Designing an antibody against an acyl carrier protein

The surface this antibody covers on the acyl carrier protein from Hyphomicrobiales is mostly helical and edged by loops, with acidic side chains set among small alanines and a few basic residues. Every structure here is generated by a model, and every effect on binding is predicted from those structures rather than measured.

Target sequence: MSTSTTKLADIIREALELPDTYPADKLMYSETPGWDSLAHMRIVAAVEEHFNIMMELDDITDFSDYDKGRAILIRHGV

Starting antibody Fv: VH: EVQLQQSGAELVRAGSSVKMSCKASGYTFTFYRINWVKQRPGQGLEWIGYISPYFDITKYNEKFKGKTTLTVDKSSSTAYMQLRSLTSEDSAVYFCARLLLLDDLIRFDYWGQGTTLTVSS VL: DIQMTQTTSSLSASLGDRVTISCRASQDVYNYLNWYQQKPDGTVKLLIYYTDNLESGVPSRFSGSGSGTDYSLTISNLEQEDIATYFCQQLYSDPPTFGGGTKLEIK

In silico complex, binder last:
């Protein structure tokens, strides 16, 4: 397993089929190509599995960009 | 420790197909892409493609589309590469390699030992 | 496709020497440039990633440098185990491409 929050950007890029060099700070729900509600739930599931966490409804709703995702992981002890 | 164990050498007739394997251990197989690389003497190394086991995504070098099919068996942590319509140009050593993408730093951090394919006419 | 060129296909050096292996890209690869070592038995391992980051477990006598289209691998204080072929690789643009390799022999 890679370092705690660094895998997050990779999960999002892969789920959205973005270039591996796509900037992490530009990963934003509804702005980044392909990141719609269906993709969002696939990303949530992948994050839960890769980091072995269970996101609450408030977490899922709050997960609007890369920085918010990192904050969620930190709150879950990642 | 991370290991990629590839299947043994193959001697096959031109026109046939072959399927070789790459068994991963020491890490969670579905979390990392597996790349395939061809090495011919005098031709150097050529990237064939990758497979992402988690998302079921494959990507192929245009040169190898139609020649190659990449698959995985998640339950056995094994990646497969099938080559079809074999010719002498397909005689090579084939490597699998794990892709590590961490903080935008992309590399093939672990390689299998290679599978030698010899295509006889 | 980005072409990677290692103009020196073979070089010979003595134990303890410092050697530099060059790699040129046909266009800017923005430091997404890795180096791999292939031993005579065919095994391959990662040495350096993103131009100058040393992979864990690789001796510090290996170093990388460069930018733009021009990159180098330097091996200081050559040891017998450094007999190998060295490949550069760009991963900036698909498809990833490799240099033709530089075979290092110790006389």
């Amino acid at each position: 397993m890679s370092t705690s929050t660094t895998k997050l950007a990779d999960i999002i890029r892969e789920a959205l089929e973005l270039p591996d060099t796509y900037p992490a700070d530009k990963l934003m729900y509804s702005e980044t190509p392909g990141w719609d509600s269906l993709a969002h739930m696939r990303i949530v599931a992948a994050v839960e599995e890769h980091f072995n966490i269970m996101m609450e409804l408030d977490d899922i709703t709050d997960f609007s960009d890369y920085d918010k995702g990192r904050a969620i992981l930190i709150r879950h002890g990642v | 420790e991370v290991q990629l164990q590839q299947s043994g050498a193959e001697l096959v007739r031109a026109g046939s197909s072959v399927k070789m394997s790459c068994k991963a251990s020491g890490y969670t197989f579905t979390f990392y892409r597996i790349n395939w690389v061809k090495q011919r003497p005098g031709q150097g190394l050529e990237w064939i493609g990758y497979i992402s086991p988690y998302f079921d995504i494959t990507k192929y070098n245009e040169k190898f589309k139609g020649k190659t099919t990449l698959t995985v068996d998640k339950s056995s942590s094994t990646a497969y590469m099938q080559l079809r319509s074999l010719t002498s140009e397909d005689s090579a050593v084939y490597f699998c390699a794990r892709l590590l993408l961490l903080d935008d730093l992309i590399r093939f951090d672990y390689w299998g030992q290679g599978t030698t394919l010899t295509v006889s006419s | 496709d980005i072409q990677m060129t290692q103009t020196t296909s073979s070089l010979s050096a003595s134990l303890g020497d410092r050697v530099t292996i060059s790699c040129r890209a046909s266009q800017d690869v923005y430091n997404y440039l890795n180096w791999y070592q292939q031993k005579p038995d065919g095994t391959v391992k990662l040495l350096i990633y993103y131009t100058d980051n040393l992979e864990s477990g690789v001796p510090s006598r290996f170093s990388g440098s460069g930018s733009g289209t021009d990159y180098s691998l330097t091996i200081s204080n050559l040891e017998q185990e450094d007999i190998a072929t060295y490949f550069c690789q760009q991963l900036y643009s698909d498809p990833p491409t490799f240099g033709g390799g530089t075979k290092l022999e110790i006389k």

Numbering runs sequentially along each chain, and antibody residues are marked heavy or light. At the start, heavy CDR-H2 lies against the target's helices around E14 and A46, while CDR-H3 stretches from target T6 to D20. CDR-H1 reaches target K7, E14, D20 and H50, and light CDR-L1 meets target T21.

Step 1 substitutes L to K at heavy positions 101 and 102. Should the binder carry both, its predicted affinity falls sharply. Heavy L101 rests against target D10 and D20, and heavy L102 against target T6. Lysine might seem a natural partner for the aspartates, but the variant has no reliable modelled placement. Nonpolar contact may matter more here than added charge.

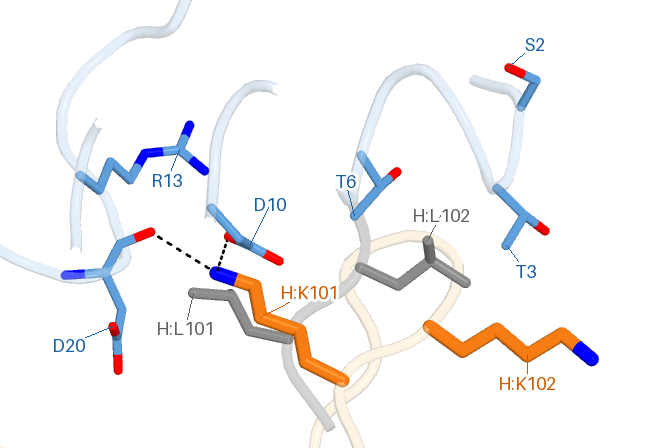
Heavy L to K at positions 101 and 102, with old side chains in gray, new ones in orange and target residues, including T6, D10 and D20, in blue. Each close-up shows one of several predicted models, with close polar atoms joined by dashes; the text follows the consensus of the predictions, so the two can differ.

Step 2 tests F to L at heavy position 31 with L to K at heavy 101; the variant is predicted to bind far less strongly than the starting design. Heavy F31 lies against target H50 and makes a backbone hydrogen bond with target K7. The new complex is uncertain, and either the lost ring or the lysine could be responsible.

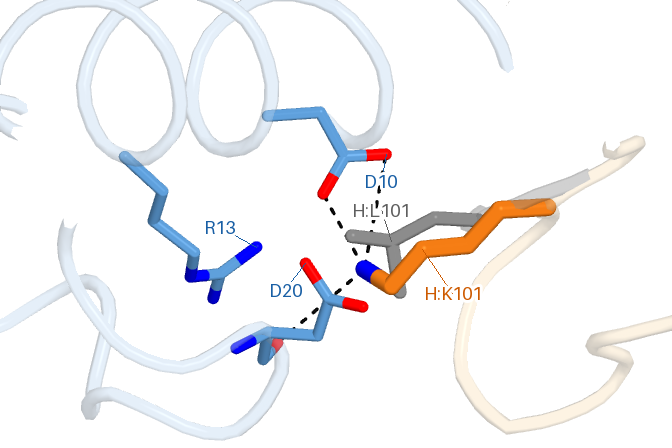
Heavy L to K at position 101, beside target D10, R13 and D20.

In step 3, F to I at heavy position 55 and D to R at heavy 103 make predicted binding much weaker. Heavy F55 covers target E14, A15 and A46, while heavy D103 touches target T6. No dependable structure emerges. Isoleucine may cover the alanines less well than a flat ring, though the charge reversal could also hurt.

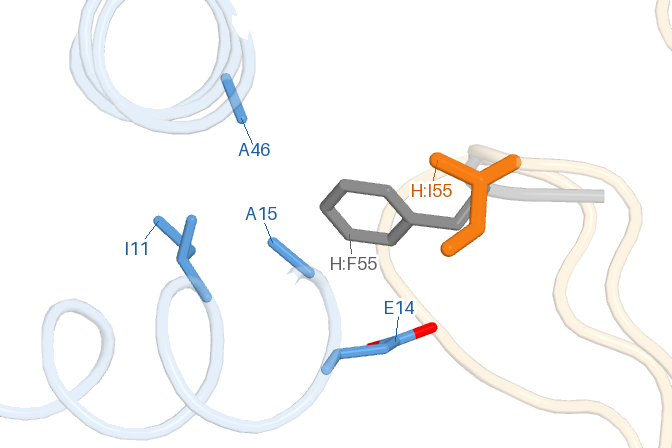
Heavy F to I at position 55, laid onto the earlier design's pose near target E14, A15 and A46.

Step 4 brings Y to P at heavy position 54 and L to I at heavy 101. With this pair, computed affinity drops steeply. Heavy Y54 sits against target A46, E49 and H50 and hydrogen bonds to E49. Proline offers neither an aromatic face nor a hydroxyl, and it constrains the backbone. That is a plausible cause, but the variant's placement is unclear and the isoleucine may contribute.

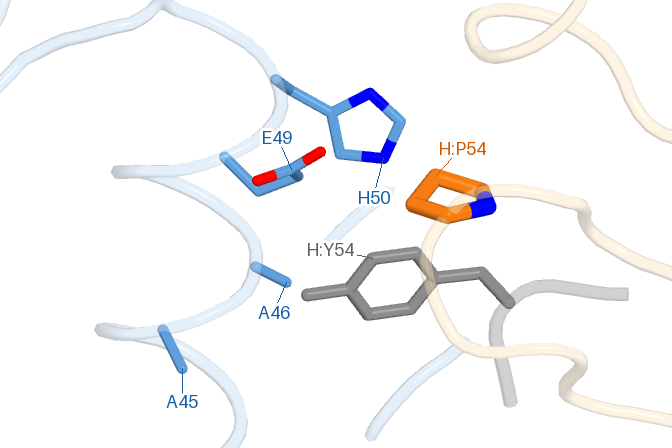
Heavy Y to P at position 54, with target A46, E49 and H50.

Step 5 assesses Y to V at heavy position 32 and F to G at heavy 55; this variant is expected to bind much more weakly than the start. Heavy Y32 only grazes target K7, whereas glycine removes the whole side chain covering target E14, A15 and A46. Without a trustworthy structure, blaming that bare patch remains an inference.

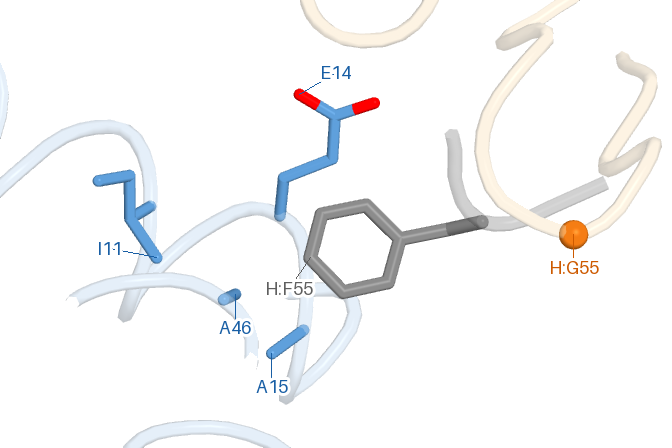
Heavy F to G at position 55, laid onto the earlier design's pose near target E14, A15 and A46.

In step 6, T to I at heavy position 58 and L to I at heavy 102 make predicted binding stronger. Heavy 58 has no consistent target contact before or after, and heavy I102 rests on target T6 as the leucine did. The contacts do not explain the gain. Both substitutions carry forward into the best design so far.

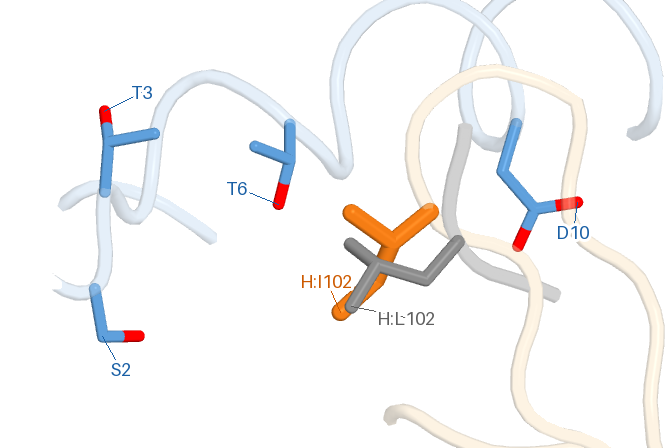
Heavy L to I at position 102, near target T3, T6 and D10.

Step 7 combines I to L at heavy position 102 with I to F at heavy 106. Should the binder carry these, its modelled affinity falls. Heavy F106 keeps the contact with target D20 and adds T21, and heavy F31 gains target E49. However, heavy L102 only brushes target T3 and T6, and heavy L101 loses target D20. The larger ring may shift CDR-H3 at its neighbours' expense.

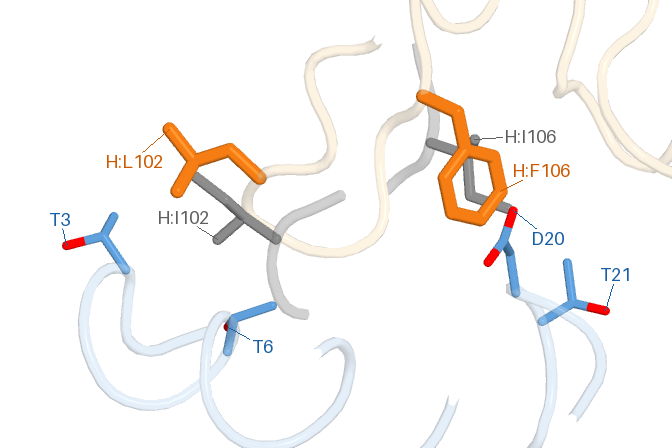
Heavy I to F at position 106 and I to L at 102, with target T3, T6, D20 and T21.

Step 8 examines I to F at heavy position 57 and L to A at heavy 101; the variant is predicted to bind less strongly than the best design so far. Heavy F57 reaches target E14 as well as E17, but the short heavy A101 keeps only target D10, giving up D20. Heavy Y32 settles against target K7, and heavy D103 gains hydrogen bonds to target R13 and Y66. These additions may not make up for the leucine's lost bulk.

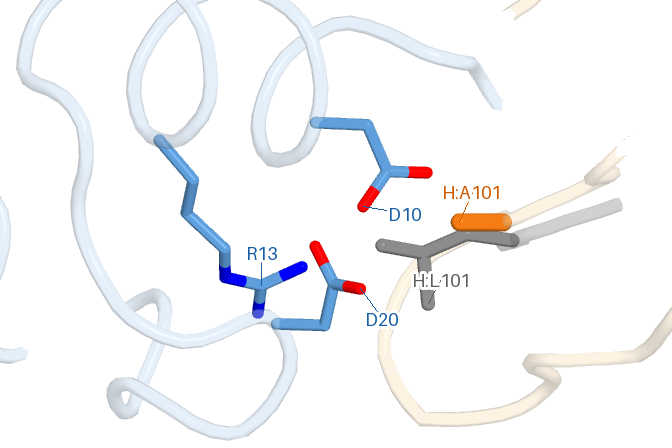
Heavy L to A at position 101, beside target D10, R13 and D20.

In step 9, F to Y at heavy position 55 and L to W at heavy 101 make computed binding far weaker. The model finds no convincing arrangement. Tyrosine could bring an unpaired hydroxyl against target A15 and A46, and tryptophan could be too large for the leucine's place by target D10 and D20.

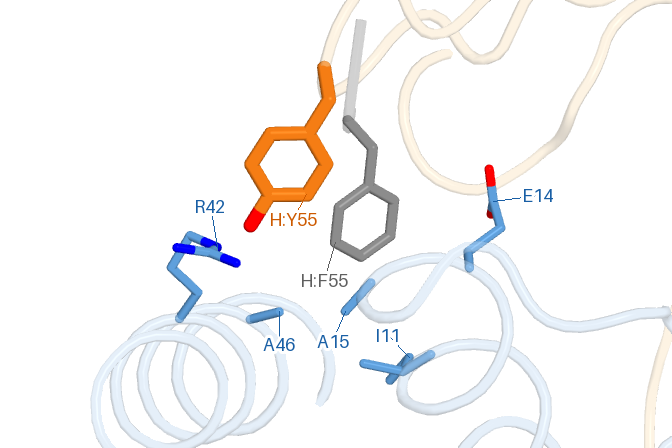
Heavy F to Y at position 55, laid onto the earlier design's pose near target E14, A15, R42 and A46.

Step 10 pairs Y to G at heavy position 32 with Y to F at light position 32. With both in place, predicted affinity falls a long way. Heavy Y32 skims target K7, and light Y32 leans on target T21. Those modest contacts hardly explain the loss, and the new pose is unreliable. Glycine may loosen CDR-H1.

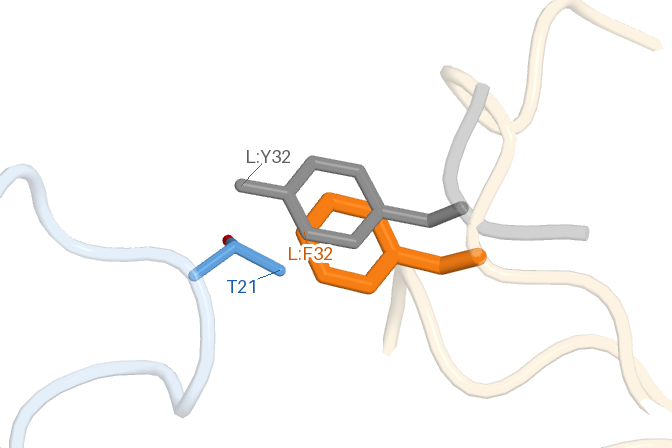
Light Y to F at position 32, next to target T21.

Step 11 tests Y to N at heavy position 54 and D to Y at heavy 103; the variant is expected to bind far less strongly than the best design so far. Its placement is unresolved. Asparagine probably cannot span target A46, E49 and H50 as the ring does, while the new tyrosine may crowd target T6.

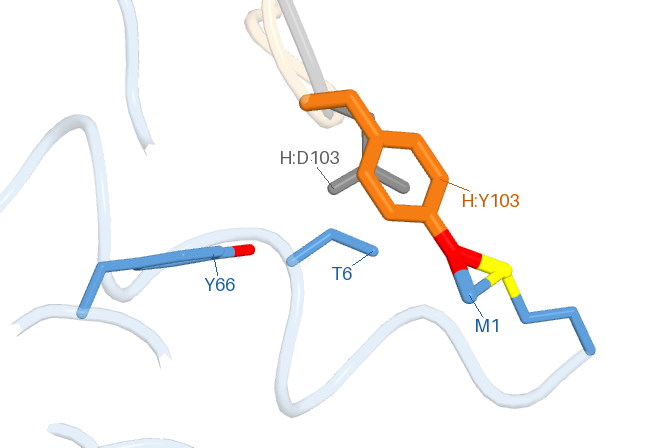
Heavy D to Y at position 103, with target M1, T6 and Y66.

In step 12, F to D at heavy position 31 and D to N at heavy 103 make predicted binding much weaker. The first swaps the ring on target H50 for a negative charge near target E49, and the second removes a charge beside target T6. Lost packing and repulsion are plausible, though no firm structure confirms either.

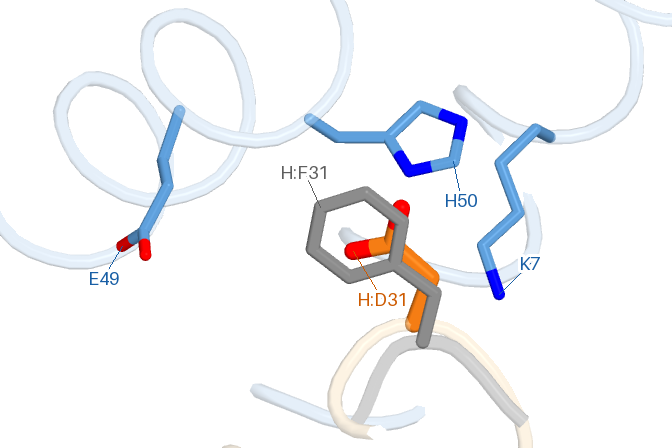
Heavy F to D at position 31, with target K7, E49 and H50.

Step 13 introduces R to L at heavy position 33 and L to Q at heavy 99. Should the binder carry them, its computed affinity plunges. In the best design so far, heavy R33 forms salt bridges with target D10, E14 and D20, while heavy L99 scarcely reaches D20. The variant cannot be placed reliably, perhaps because leucine leaves that acidic cluster without its positive partner.

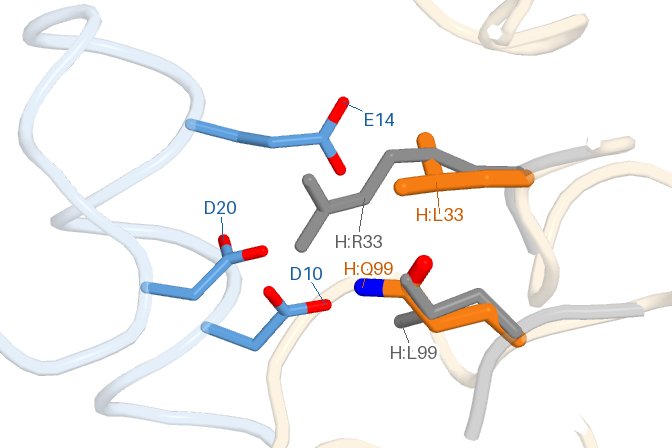
Heavy R to L at position 33 and L to Q at 99, laid onto the earlier design's pose near target D10, E14 and D20.

Step 14 assesses F to N at heavy position 31 and I to R at heavy 106; predicted binding is far below that of the best design so far. The ring on target H50 goes again, along with the isoleucine against target D20. Arginine could in principle pair with that aspartate, but no credible complex appears to support the idea.

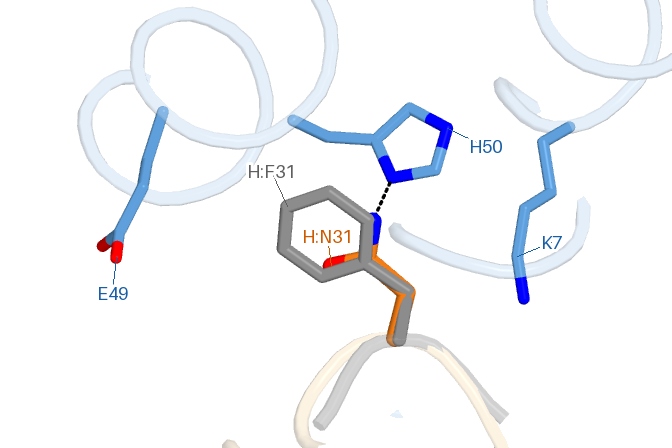
Heavy F to N at position 31, with target K7, E49 and H50.

In step 15, F to Y at heavy position 55 and Y to H at light position 32 make modelled binding much weaker. Histidine offers target T21 a smaller, more polar ring, and the resulting pose is doubtful. The tyrosine shared with step 9 raises suspicion of a hydroxyl near target A15 and A46, although neither step isolates it.

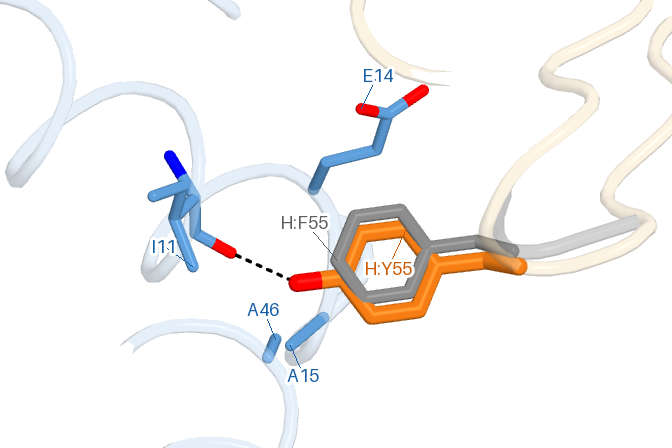
Heavy F to Y at position 55, near target I11, E14, A15 and A46.

Step 16 substitutes Y to I at light position 32 and Y to W at light 92. With these two, predicted affinity holds about steady. Light 32 goes from resting on target T21 to grazing it, while light 92 does the reverse. One ring seems to stand in for another, and the pair is not carried forward.

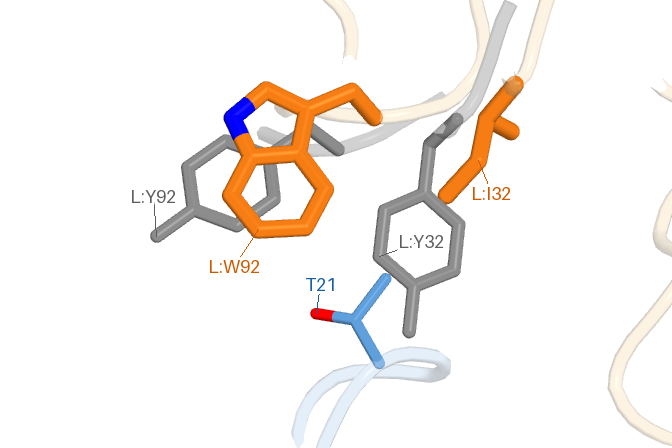
Light Y to I at position 32 and Y to W at 92, around target T21.

Step 17 examines I to S at heavy position 106 and L to A at light 91; the variant is predicted to bind less strongly than the best design so far. Serine keeps only a faint contact with target D20, and light 91 stays marginal at target T21. Heavy D104 loses its salt bridge to target R13, though heavy D103 gains a backbone hydrogen bond there. Smaller side chains may leave CDR-H3 less well supported.

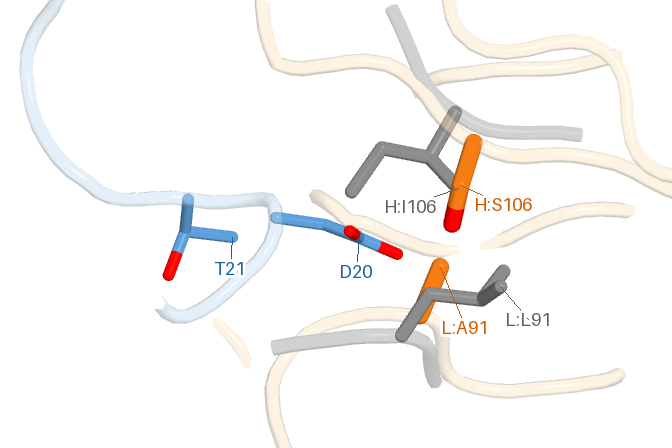
Heavy I to S at position 106 and light L to A at 91, with target D20 and T21.

In step 18, F to W at heavy position 55 and I to L at heavy 102 make predicted binding much stronger. Heavy W55 covers the same target E14, A15 and A46, perhaps more fully with its broader ring. Heavy L102 now lies along target T5, T6 and K7, where isoleucine met only T6. Heavy D103 gains a hydrogen bond between its backbone and that of target T6, a backbone hydrogen bond with target R13 and a hydrogen bond to target Y66, while heavy I57 loses target E17. The same leucine sat loosely in step 7, so its fit seems to depend on context, and neither substitution earns sole credit. Both are kept.

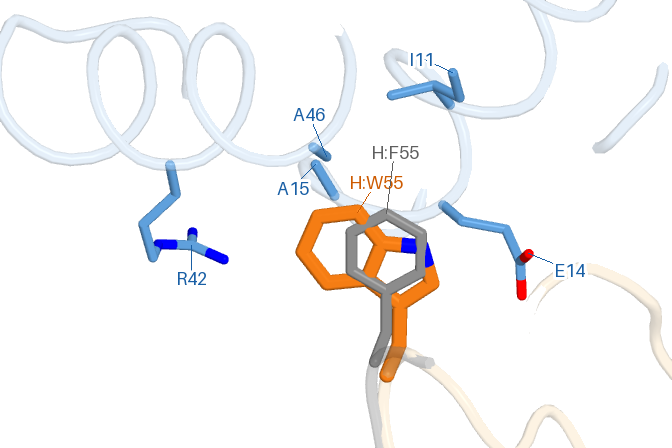
Heavy F to W at position 55, with target I11, E14, A15, R42 and A46.

The design from step 18 is the best overall and is predicted to bind far more strongly than the start. With heavy 102 back to leucine, it differs only by F to W at heavy position 55 and T to I at heavy 58.

Final antibody Fv: VH: EVQLQQSGAELVRAGSSVKMSCKASGYTFTFYRINWVKQRPGQGLEWIGYISPYWDIIKYNEKFKGKTTLTVDKSSSTAYMQLRSLTSEDSAVYFCARLLLLDDLIRFDYWGQGTTLTVSS VL: DIQMTQTTSSLSASLGDRVTISCRASQDVYNYLNWYQQKPDGTVKLLIYYTDNLESGVPSRFSGSGSGTDYSLTISNLEQEDIATYFCQQLYSDPPTFGGGTKLEIK

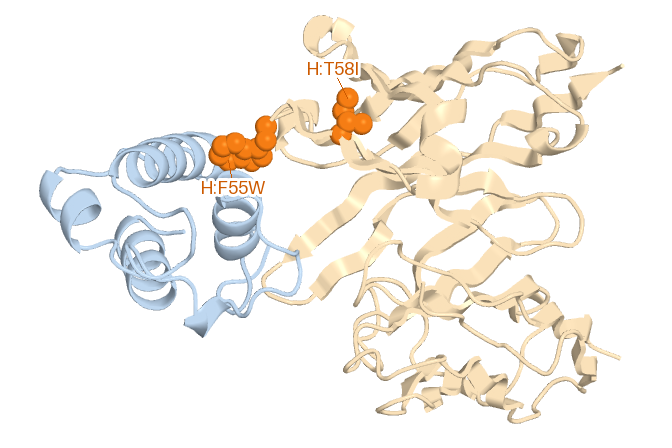
The whole final complex, with the target in pale blue, the binder in pale orange and side chains that differ from the start as orange spheres.

Against this target, the predictions favor aromatic rings on the helices: tryptophan at heavy 55 over target E14, A15 and A46, tyrosine at heavy 54 by target E49, and phenylalanine at heavy 31 on target H50. They favor specific charge pairs, with heavy R33 facing target D10, E14 and D20 and heavy D104 facing target R13. In CDR-H3 they also prefer medium-sized nonpolar side chains at heavy 101, 102 and 106, and a hydrogen-bonding aspartate at heavy 103. Target T21 appears to accept a ring from either light 32 or light 92.

Because the substitutions come in pairs, the warnings for individual positions are inferences. The predictions argue against removing the heavy chain's interface rings or its R33, placing tyrosine at heavy 55, and shrinking or enlarging heavy 101 and 106. They also discourage adding lysine or arginine to CDR-H3 simply because the target is acidic.